Nanobody design against orotate phosphoribosyltransferase

The target was orotate phosphoribosyltransferase from Gemmatimonadota: MSPDGLAVIGRLGLSTIQQSGWHVDAVGGMTLGADPVSYAISYASAGLSRPLRAFTVRKEAKTHGTEKLIEGPFRSGDKVVVIEDVITTGGSALRAIEAVRAEGGTVSGVLAVVDREEGGREKLESTGVSVIALATARQIMSVLEKHGDQRP

The starting binder was this nanobody, numbered sequentially along its chain: QVQLVESGGGLVQAGDSLRLACAASGIDFDDYAMGWFRQAPGKEREYIARISWSGASTYYADSVKGRYTISRDNAKNTAYLQMNSLKPEDTANYYCAAIIPGYIDTSERGVEYWGQGTQVTVSS

Structure prediction before any mutation:
Amino acid sequence: MSPDGLAVIGRLGLSTIQQSGWHVDAVGGMTLGADPVSYAISYASAGLSRPLRAFTVRKEAKTHGTEKLIEGPFRSGDKVVVIEDVITTGGSALRAIEAVRAEGGTVSGVLAVVDREEGGREKLESTGVSVIALATARQIMSVLEKHGDQRP
Amino acid sequence: QVQLVESGGGLVQAGDSLRLACAASGIDFDDYAMGWFRQAPGKEREYIARISWSGASTYYADSVKGRYTISRDNAKNTAYLQMNSLKPEDTANYYCAAIIPGYIDTSERGVEYWGQGTQVTVSS
Repeated sequence: MSPDGLAVIGRLGLSTIQQSGWHVDAVGGMTLGADPVSYAISYASAGLSRPLRAFTVRKEAKTHGTEKLIEGPFRSGDKVVVIEDVITTGGSALRAIEAVRAEGGTVSGVLAVVDREEGGREKLESTGVSVIALATARQIMSVLEKHGDQRP
Repeated sequence: QVQLVESGGGLVQAGDSLRLACAASGIDFDDYAMGWFRQAPGKEREYIARISWSGASTYYADSVKGRYTISRDNAKNTAYLQMNSLKPEDTANYYCAAIIPGYIDTSERGVEYWGQGTQVTVSS
């Protein structure tokens, strides 16, 4: 992801969370896809009075003994936004939701960069969470139709 | 096609052990929590054990806590239920379930797929 693209996603993601009405302490999702987006949002928040912390959910526990999947500055009792780069089936976000809930957090919502509109949003919403996407497949196609295939 | 196939049931005596296995096919096993339920004759189905998609957390009903152990092997797409110190009260049809991970409560609401069941009978 380009430096300019990451900066835009971070600011847009932060603005979207601020406008959502969600109460949020931290952002994070399944490694690796969510990590750049989570970090960009956290970085964009650094100047705020209450910056957002960024965490990562592992695919496997770090070592035996603790069985914890969440890495980074996450605390029990946190209200979080689960981050995705792309929602397809919702599987990655569902795994992150479980990890957060199991470690004593609550999920205010899911923020994705892209929703492919393949049923993942509906599956996530069935678990009682709200989903916001920065773009949907339909929105991306609408922009391409207006501008054709031409780019500078 | 999704299939959950239980095995390892049978007739045993009180105090014996059994190990149930649930082999999954047609799903992305890593995207599911796995659960075991049981239904004794004339009773409602009981949620007895759950293991998270990663294996990092587990739940057990009070009726089996300390005697049963749920585990999973994601490389083999298989969940297991080790049952020790079996009692006649454990006699039931045992069902494996694939559970949407966001449902961490003790209900059937999050079950997306069910196995067909395997009978466990414990004689005194």

All structures and binding effects described here were predicted by computer, and none was measured.

Step 1. The change E112->Q replaced a glutamate in the binder's CDR3 loop that formed a salt bridge with K123, on a target helix. Checked in silico, it looked like a major downgrade, and the starting design remained the baseline. The variant could not be placed reliably on the target. Glutamine has nearly the shape of glutamate but no charge, so the negative charge was probably what mattered.

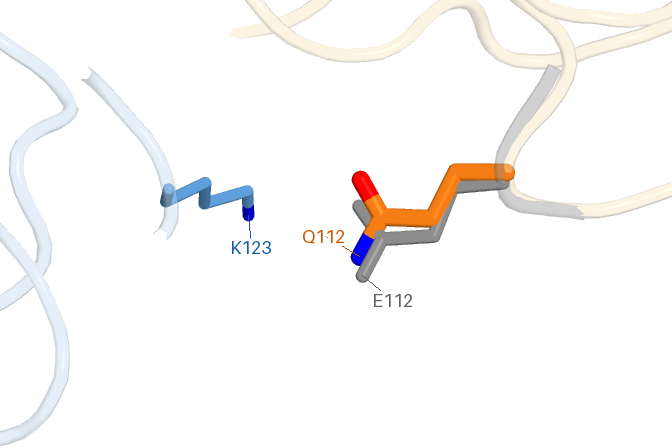
E112->Q is shown near target K123, overlaid on the baseline pose, with the old side chain gray, the new one orange and the target blue. Here and below, any dashes link polar atoms that lie close in one sampled model; the text counts only contacts that most of the models share.

Step 2. In CDR2, R50->N removed an arginine that made a salt bridge with E98, a helical residue of the target. The prediction was that, should this change be made, recognition would deteriorate sharply, so it was dropped. No dependable binding geometry emerged. Asparagine is neutral and much shorter, and presumably could not stand in for the charge pair.

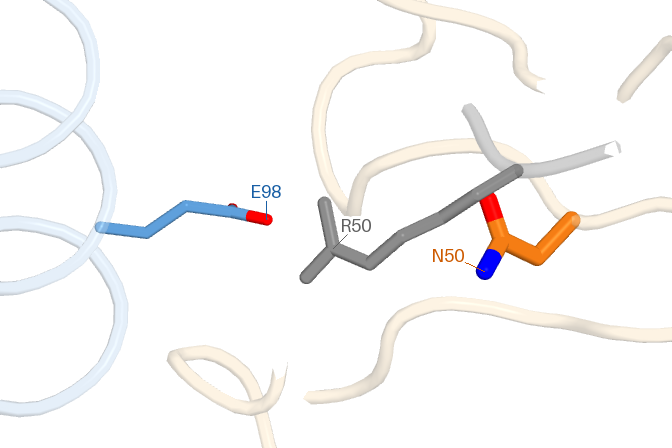
R50->N is shown beside target E98.

Step 3. I100->K altered a CDR3 isoleucine that rested against target L94 and K123. With lysine introduced, predicted affinity fell steeply, and the baseline stood. The binder's position became uncertain. A likely reason was that a nonpolar contact with L94 had been traded for a positive charge near the target's own lysine.

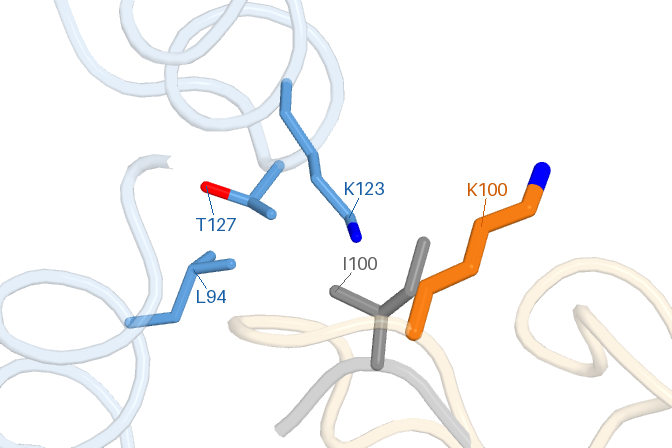
I100->K is overlaid on the baseline pose among target L94, K123 and T127.

Step 4. S57->E in CDR2 came together with I100->F in CDR3. The serine only grazed target A102, while the isoleucine lay against target L94 and K123. The computed guess was that the pair weakened binding greatly, and neither was kept. No convincing complex formed in the model. The ring may have been too bulky, or the new charge unwelcome, but the two effects could not be separated.

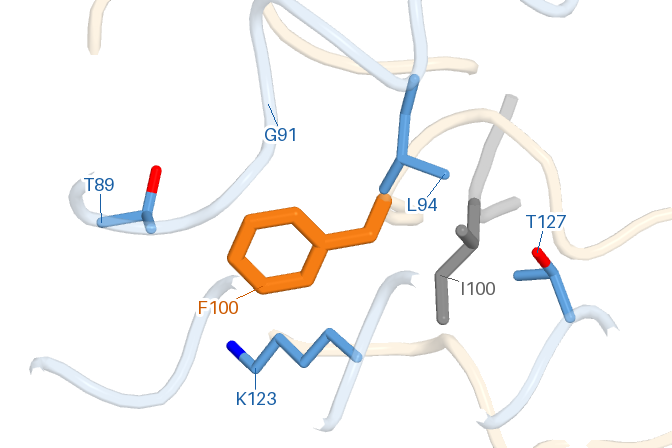
I100->F is shown with target T89, G91, L94, K123 and T127.

Step 5. E112->R reversed the charge of the CDR3 glutamate paired with target K123. In silico, this looked like a severe downgrade and was discarded. The variant had no trustworthy placement. Arginine would be expected to repel the lysine, and together with step 1 this suggested a need for an acid here.

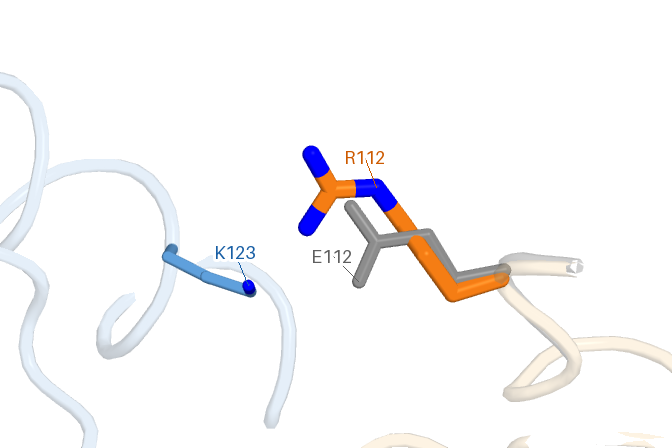
E112->R is overlaid on the baseline pose next to target K123.

Step 6. S52->G removed the side chain of a CDR2 serine that brushed target E98. Should this change be made, the model indicated, recognition would improve, and the variant became the baseline. G52 still made only glancing contact with E98, and binder W53 lost one of its hydrogen bonds to that glutamate. The contacts did not explain the gain, though glycine may have let the loop settle more comfortably.

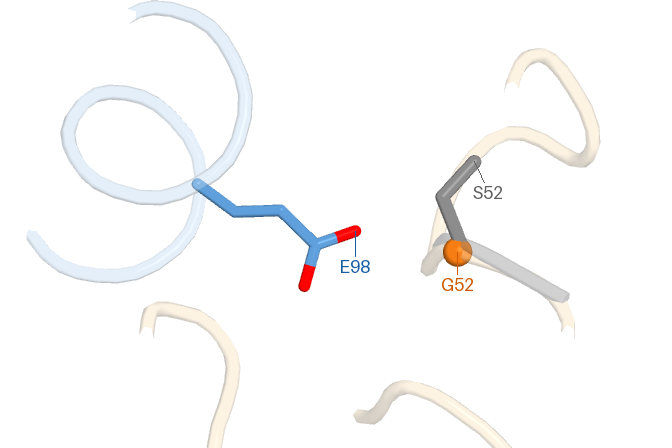
S52->G is shown beside target E98.

Step 7. G52->A added a methyl group where CDR2 skimmed target E98, and I104->P replaced a CDR3 residue that leaned on target R101. With both introduced, computed affinity dropped heavily, so G52 and I104 stayed. The bound arrangement was unresolved. Proline could have distorted CDR3 or sacrificed the R101 contact, and alanine could have constrained CDR2, but neither was tested alone.

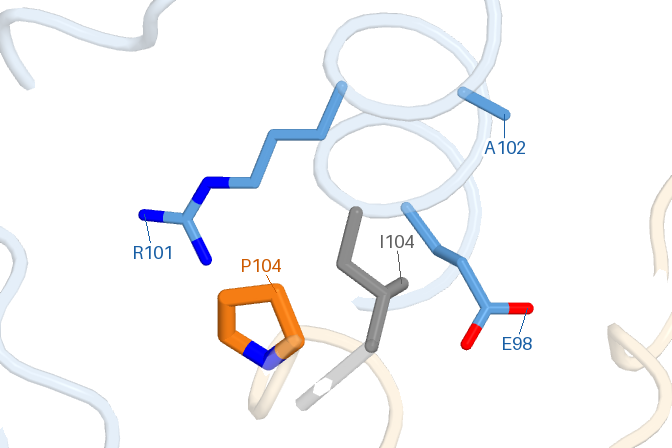
I104->P is shown with target E98, R101 and A102.

Step 8. G102->R replaced a CDR3 glycine whose backbone formed hydrogen bonds with target E98 and R101. The model's estimate was that binding weakened greatly, and the change was rejected. No reliable pose was found. With the backbone so close to the target helix, there was probably too little room for a long, charged side chain.

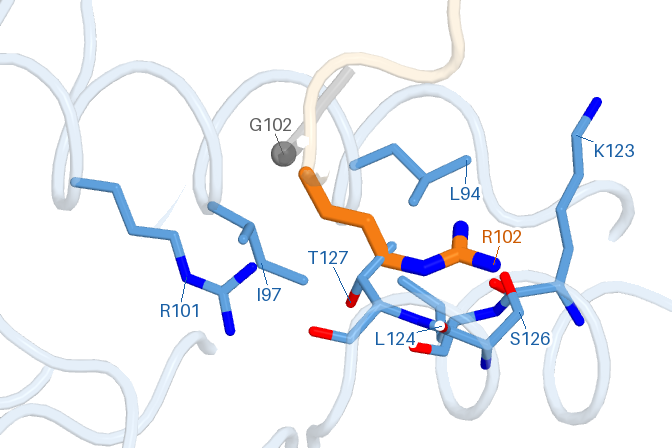
G102->R is overlaid on the baseline pose among target residues including L94, I97, R101 and T127.

Step 9. In CDR1, Y32->R replaced a tyrosine that hydrogen-bonded to target K123 in the baseline. On a computational check it looked like a large downgrade, and the tyrosine stayed. The new contacts could not be assigned with confidence. As in steps 3 and 5, a positive charge near K123 was a plausible cause, although losing the aromatic ring may also have counted.

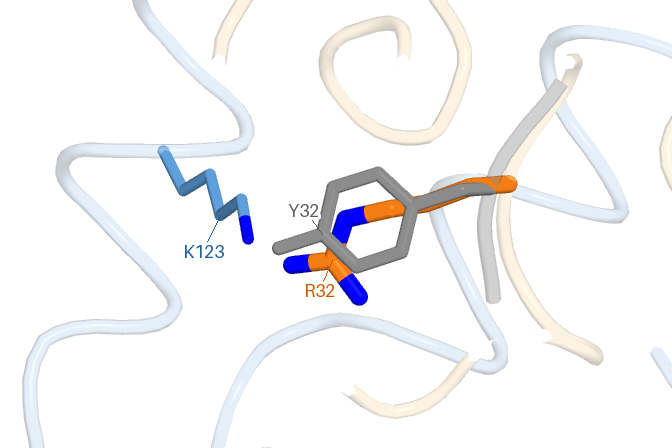
Y32->R is overlaid on the baseline pose near target K123.

Step 10. F29->L and D30->Y changed neighbours in CDR1. F29 had no lasting contact with the target, and D30 only just reached target R95. Were both made, recognition was predicted to improve, and the pair joined S52->G in the baseline. L29 likewise made no persistent contact, but Y30 lay against R95 and hydrogen-bonded to the backbone of K59 in a target loop. Tyrosine suits such a site, offering a flat face to arginine and a hydroxyl at its tip. It was the more visible explanation, but a contribution from L29 could not be excluded.

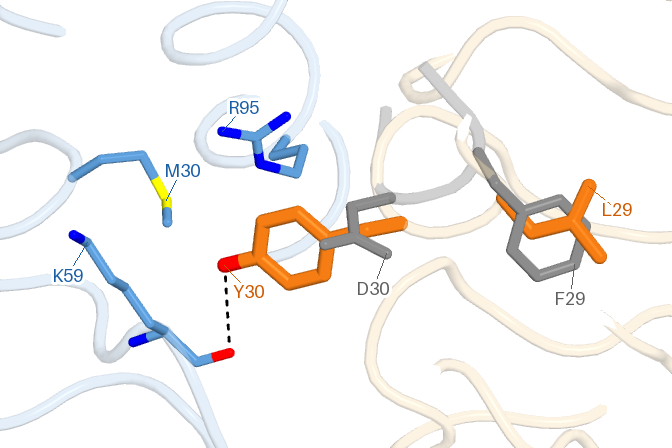
D30->Y and F29->L are shown with target M30, K59 and R95.

Step 11. D31->P replaced the CDR1 aspartate that formed a salt bridge with target R95. With proline in place, modelled affinity fell sharply, and D31 was retained. P31 made only faint contact with R95. The lost charge pair was the likely cost, perhaps compounded by proline's restriction of the backbone.

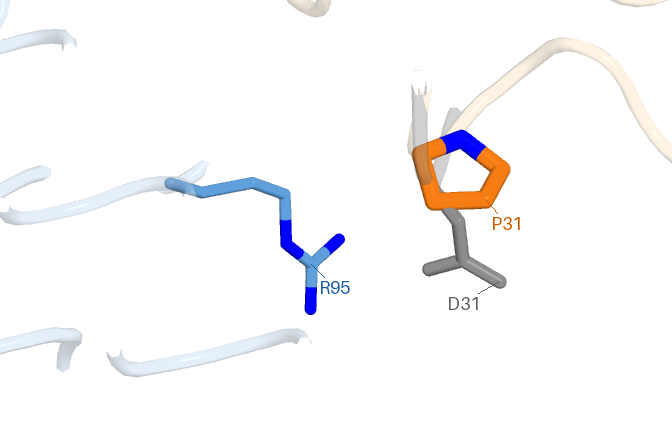
D31->P is shown beside target R95.

Step 12. S54->R in CDR2 was combined with G102->E in CDR3. The serine sat against target L69, and the glycine backbone bonded to target E98 and R101. The computed verdict was much weaker binding, so the baseline held. The binder found no well-defined position. Glutamate at 102 may have been too large and polar, much as arginine seemed to be, but R54 could also have been responsible.

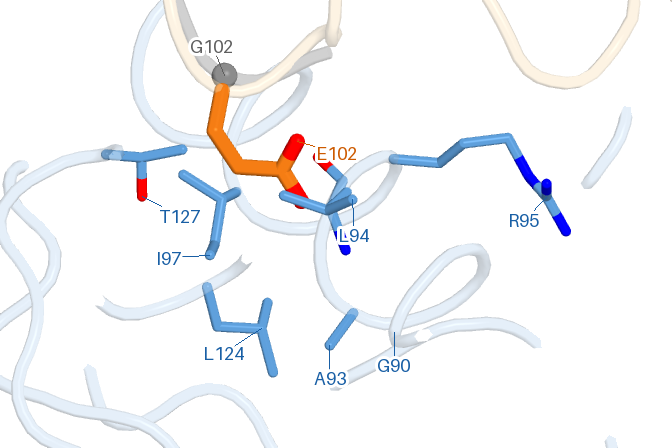
G102->E is overlaid on the baseline pose among target residues including L94, I97, L124 and T127.

Step 13. Y30->W in CDR1 came with Y103->N in CDR3. Y30 touched target R95 and bonded to the K59 backbone, while Y103 lay against target S126 and T127 and hydrogen-bonded to both the backbone and side chain of S126. Checked in silico, the pair looked like a downgrade and was set aside. W30 contacted target K59, E60 and R95 without the hydrogen bond, and N103 kept only the T127 contact. Hydrogen bonds were lost at both sites, so either change could have caused the decline.

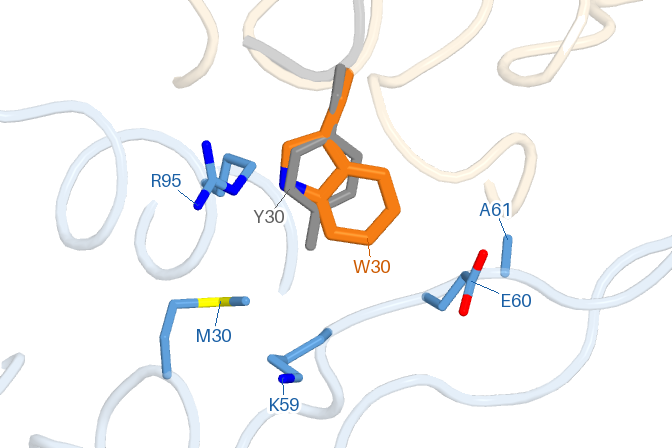
Y30->W is shown with target M30, K59, E60, A61 and R95.

Step 14. W53->R replaced a CDR2 tryptophan nestled among target M30, K59, L69, R95 and E98. It also hydrogen-bonded to the R95 backbone and, through its own backbone, to E98. Should arginine take its place, recognition was expected to deteriorate badly, so W53 stayed. No credible complex was obtained. Arginine probably could not reproduce the broad packing of the ring, and it brought positive charge close to K59 and R95.

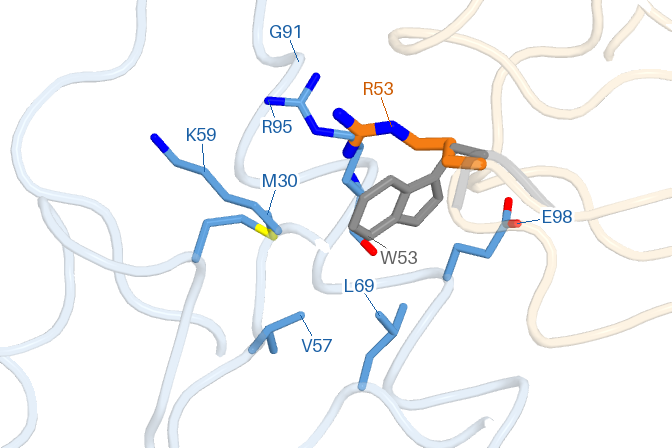
W53->R is overlaid on the baseline pose among target residues including M30, K59, L69, R95 and E98.

Step 15. R50->Q put a neutral amide in place of the CDR2 arginine paired with target E98. With glutamine introduced, predicted affinity fell, and the baseline was unchanged. Q50 had no consistent target contact, and E98 also lost its hydrogen bond with the binder's G102 backbone and its packing with binder I104. This suggested that the salt bridge helped to seat CDR3 as well.

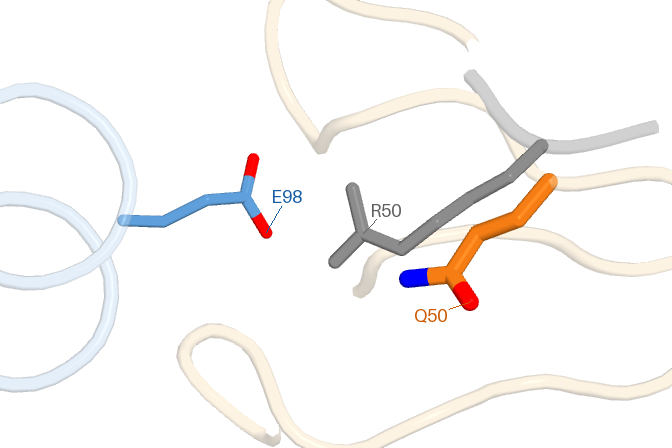
R50->Q is shown beside target E98.

Step 16. R50->P and I100->S changed both the CDR2 partner of target E98 and the CDR3 residue touching target L94 and K123. The model's guess was that binding weakened drastically, and both were abandoned. The variant could not be positioned with any certainty. Giving up a salt bridge and a nonpolar contact together was probably too costly, though the share of each was unknown.

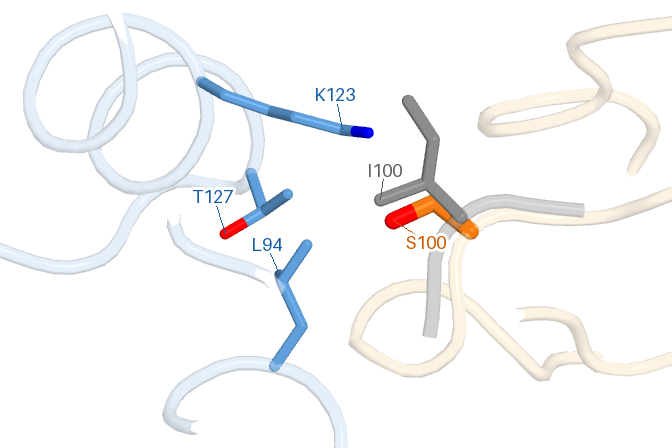
I100->S is shown with target L94, K123 and T127.

Step 17. G102->A added a methyl group to the CDR3 glycine whose backbone bonded to target E98 and R101. In silico it looked like an upgrade, and it entered the baseline. Binder A102 packed against target I97 and T127 and kept the backbone bond to R101, though not the one to E98. Binder W53 regained its other hydrogen bond to E98, while binder Y103 lost its packing with target S126 and its bond to that side chain. The methyl probably filled a small, largely nonpolar recess that suited neither arginine nor glutamate.

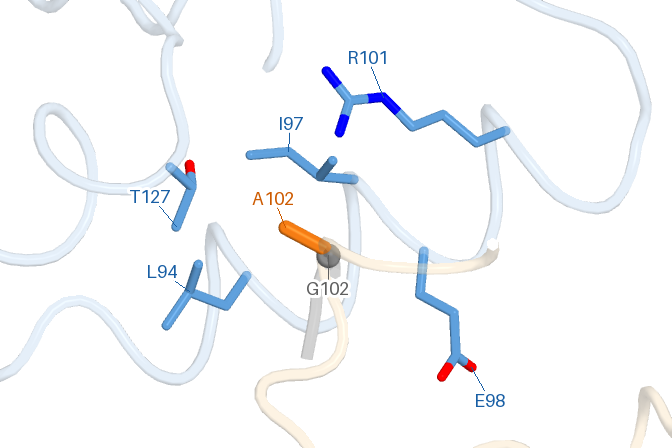
G102->A is shown with target L94, I97, E98, R101 and T127.

Step 18. G55->T replaced a CDR2 glycine joined by a backbone-to-backbone hydrogen bond to G65 in a target loop. Were this change made, recognition was predicted to deteriorate, so the glycine was kept. T55 made no stable target contact. Farther away, binder A102 lost its contact with target I97, and binder Y103 its bond to the target's S126 backbone. The branched threonine may have disfavored a turn that glycine allowed, shifting the binder.

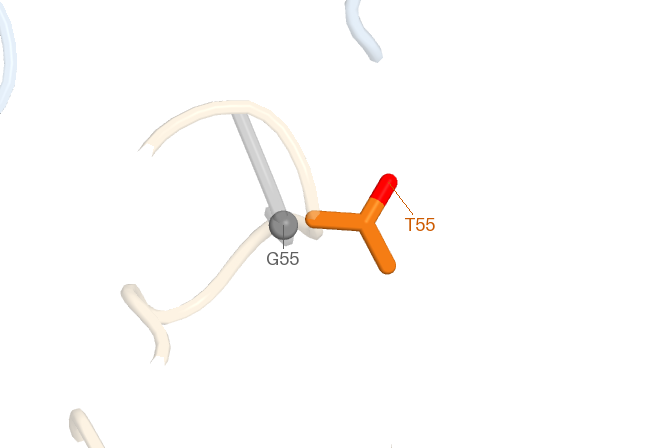
G55->T is shown with no target residue near enough to be drawn.

The best design overall was the baseline from step 17, which carried F29->L, D30->Y, S52->G and G102->A. It had a confidently modelled interface and was predicted to bind far better than the starting nanobody.

Its sequence was: QVQLVESGGGLVQAGDSLRLACAASGIDLYDYAMGWFRQAPGKEREYIARIGWSGASTYYADSVKGRYTISRDNAKNTAYLQMNSLKPEDTANYYCAAIIPAYIDTSERGVEYWGQGTQVTVSS

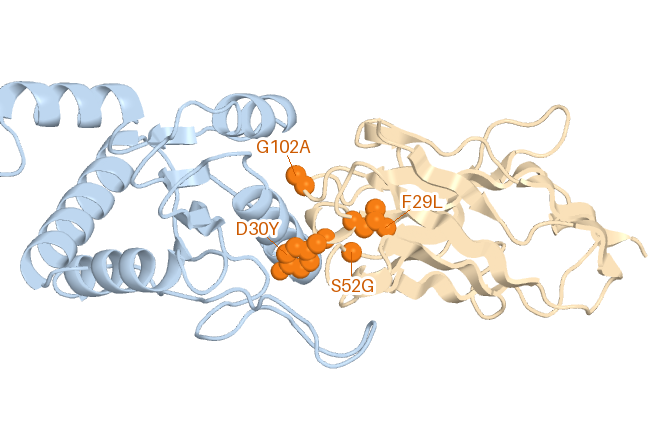
The whole final complex is shown with the target pale blue, the binder pale orange and the side chains that differ from the start as orange spheres.

For this target, the predictions favored a binder with three salt bridges: D31 to target R95, R50 to target E98, and E112 to target K123. They also favored tryptophan at binder position 53, spanning target loop and helix residues, and isoleucine at 100 against target L94. Tyrosines at 30 and 103 combined packing with hydrogen bonds to the target backbone, although neither position was changed alone. Small residues were preferred elsewhere, with glycine at 52 and 55 and alanine at 102. The predictions argued against removing any of the charge pairs, placing positive side chains near target K123 or at binder position 53, and putting a long, charged side chain at binder position 102.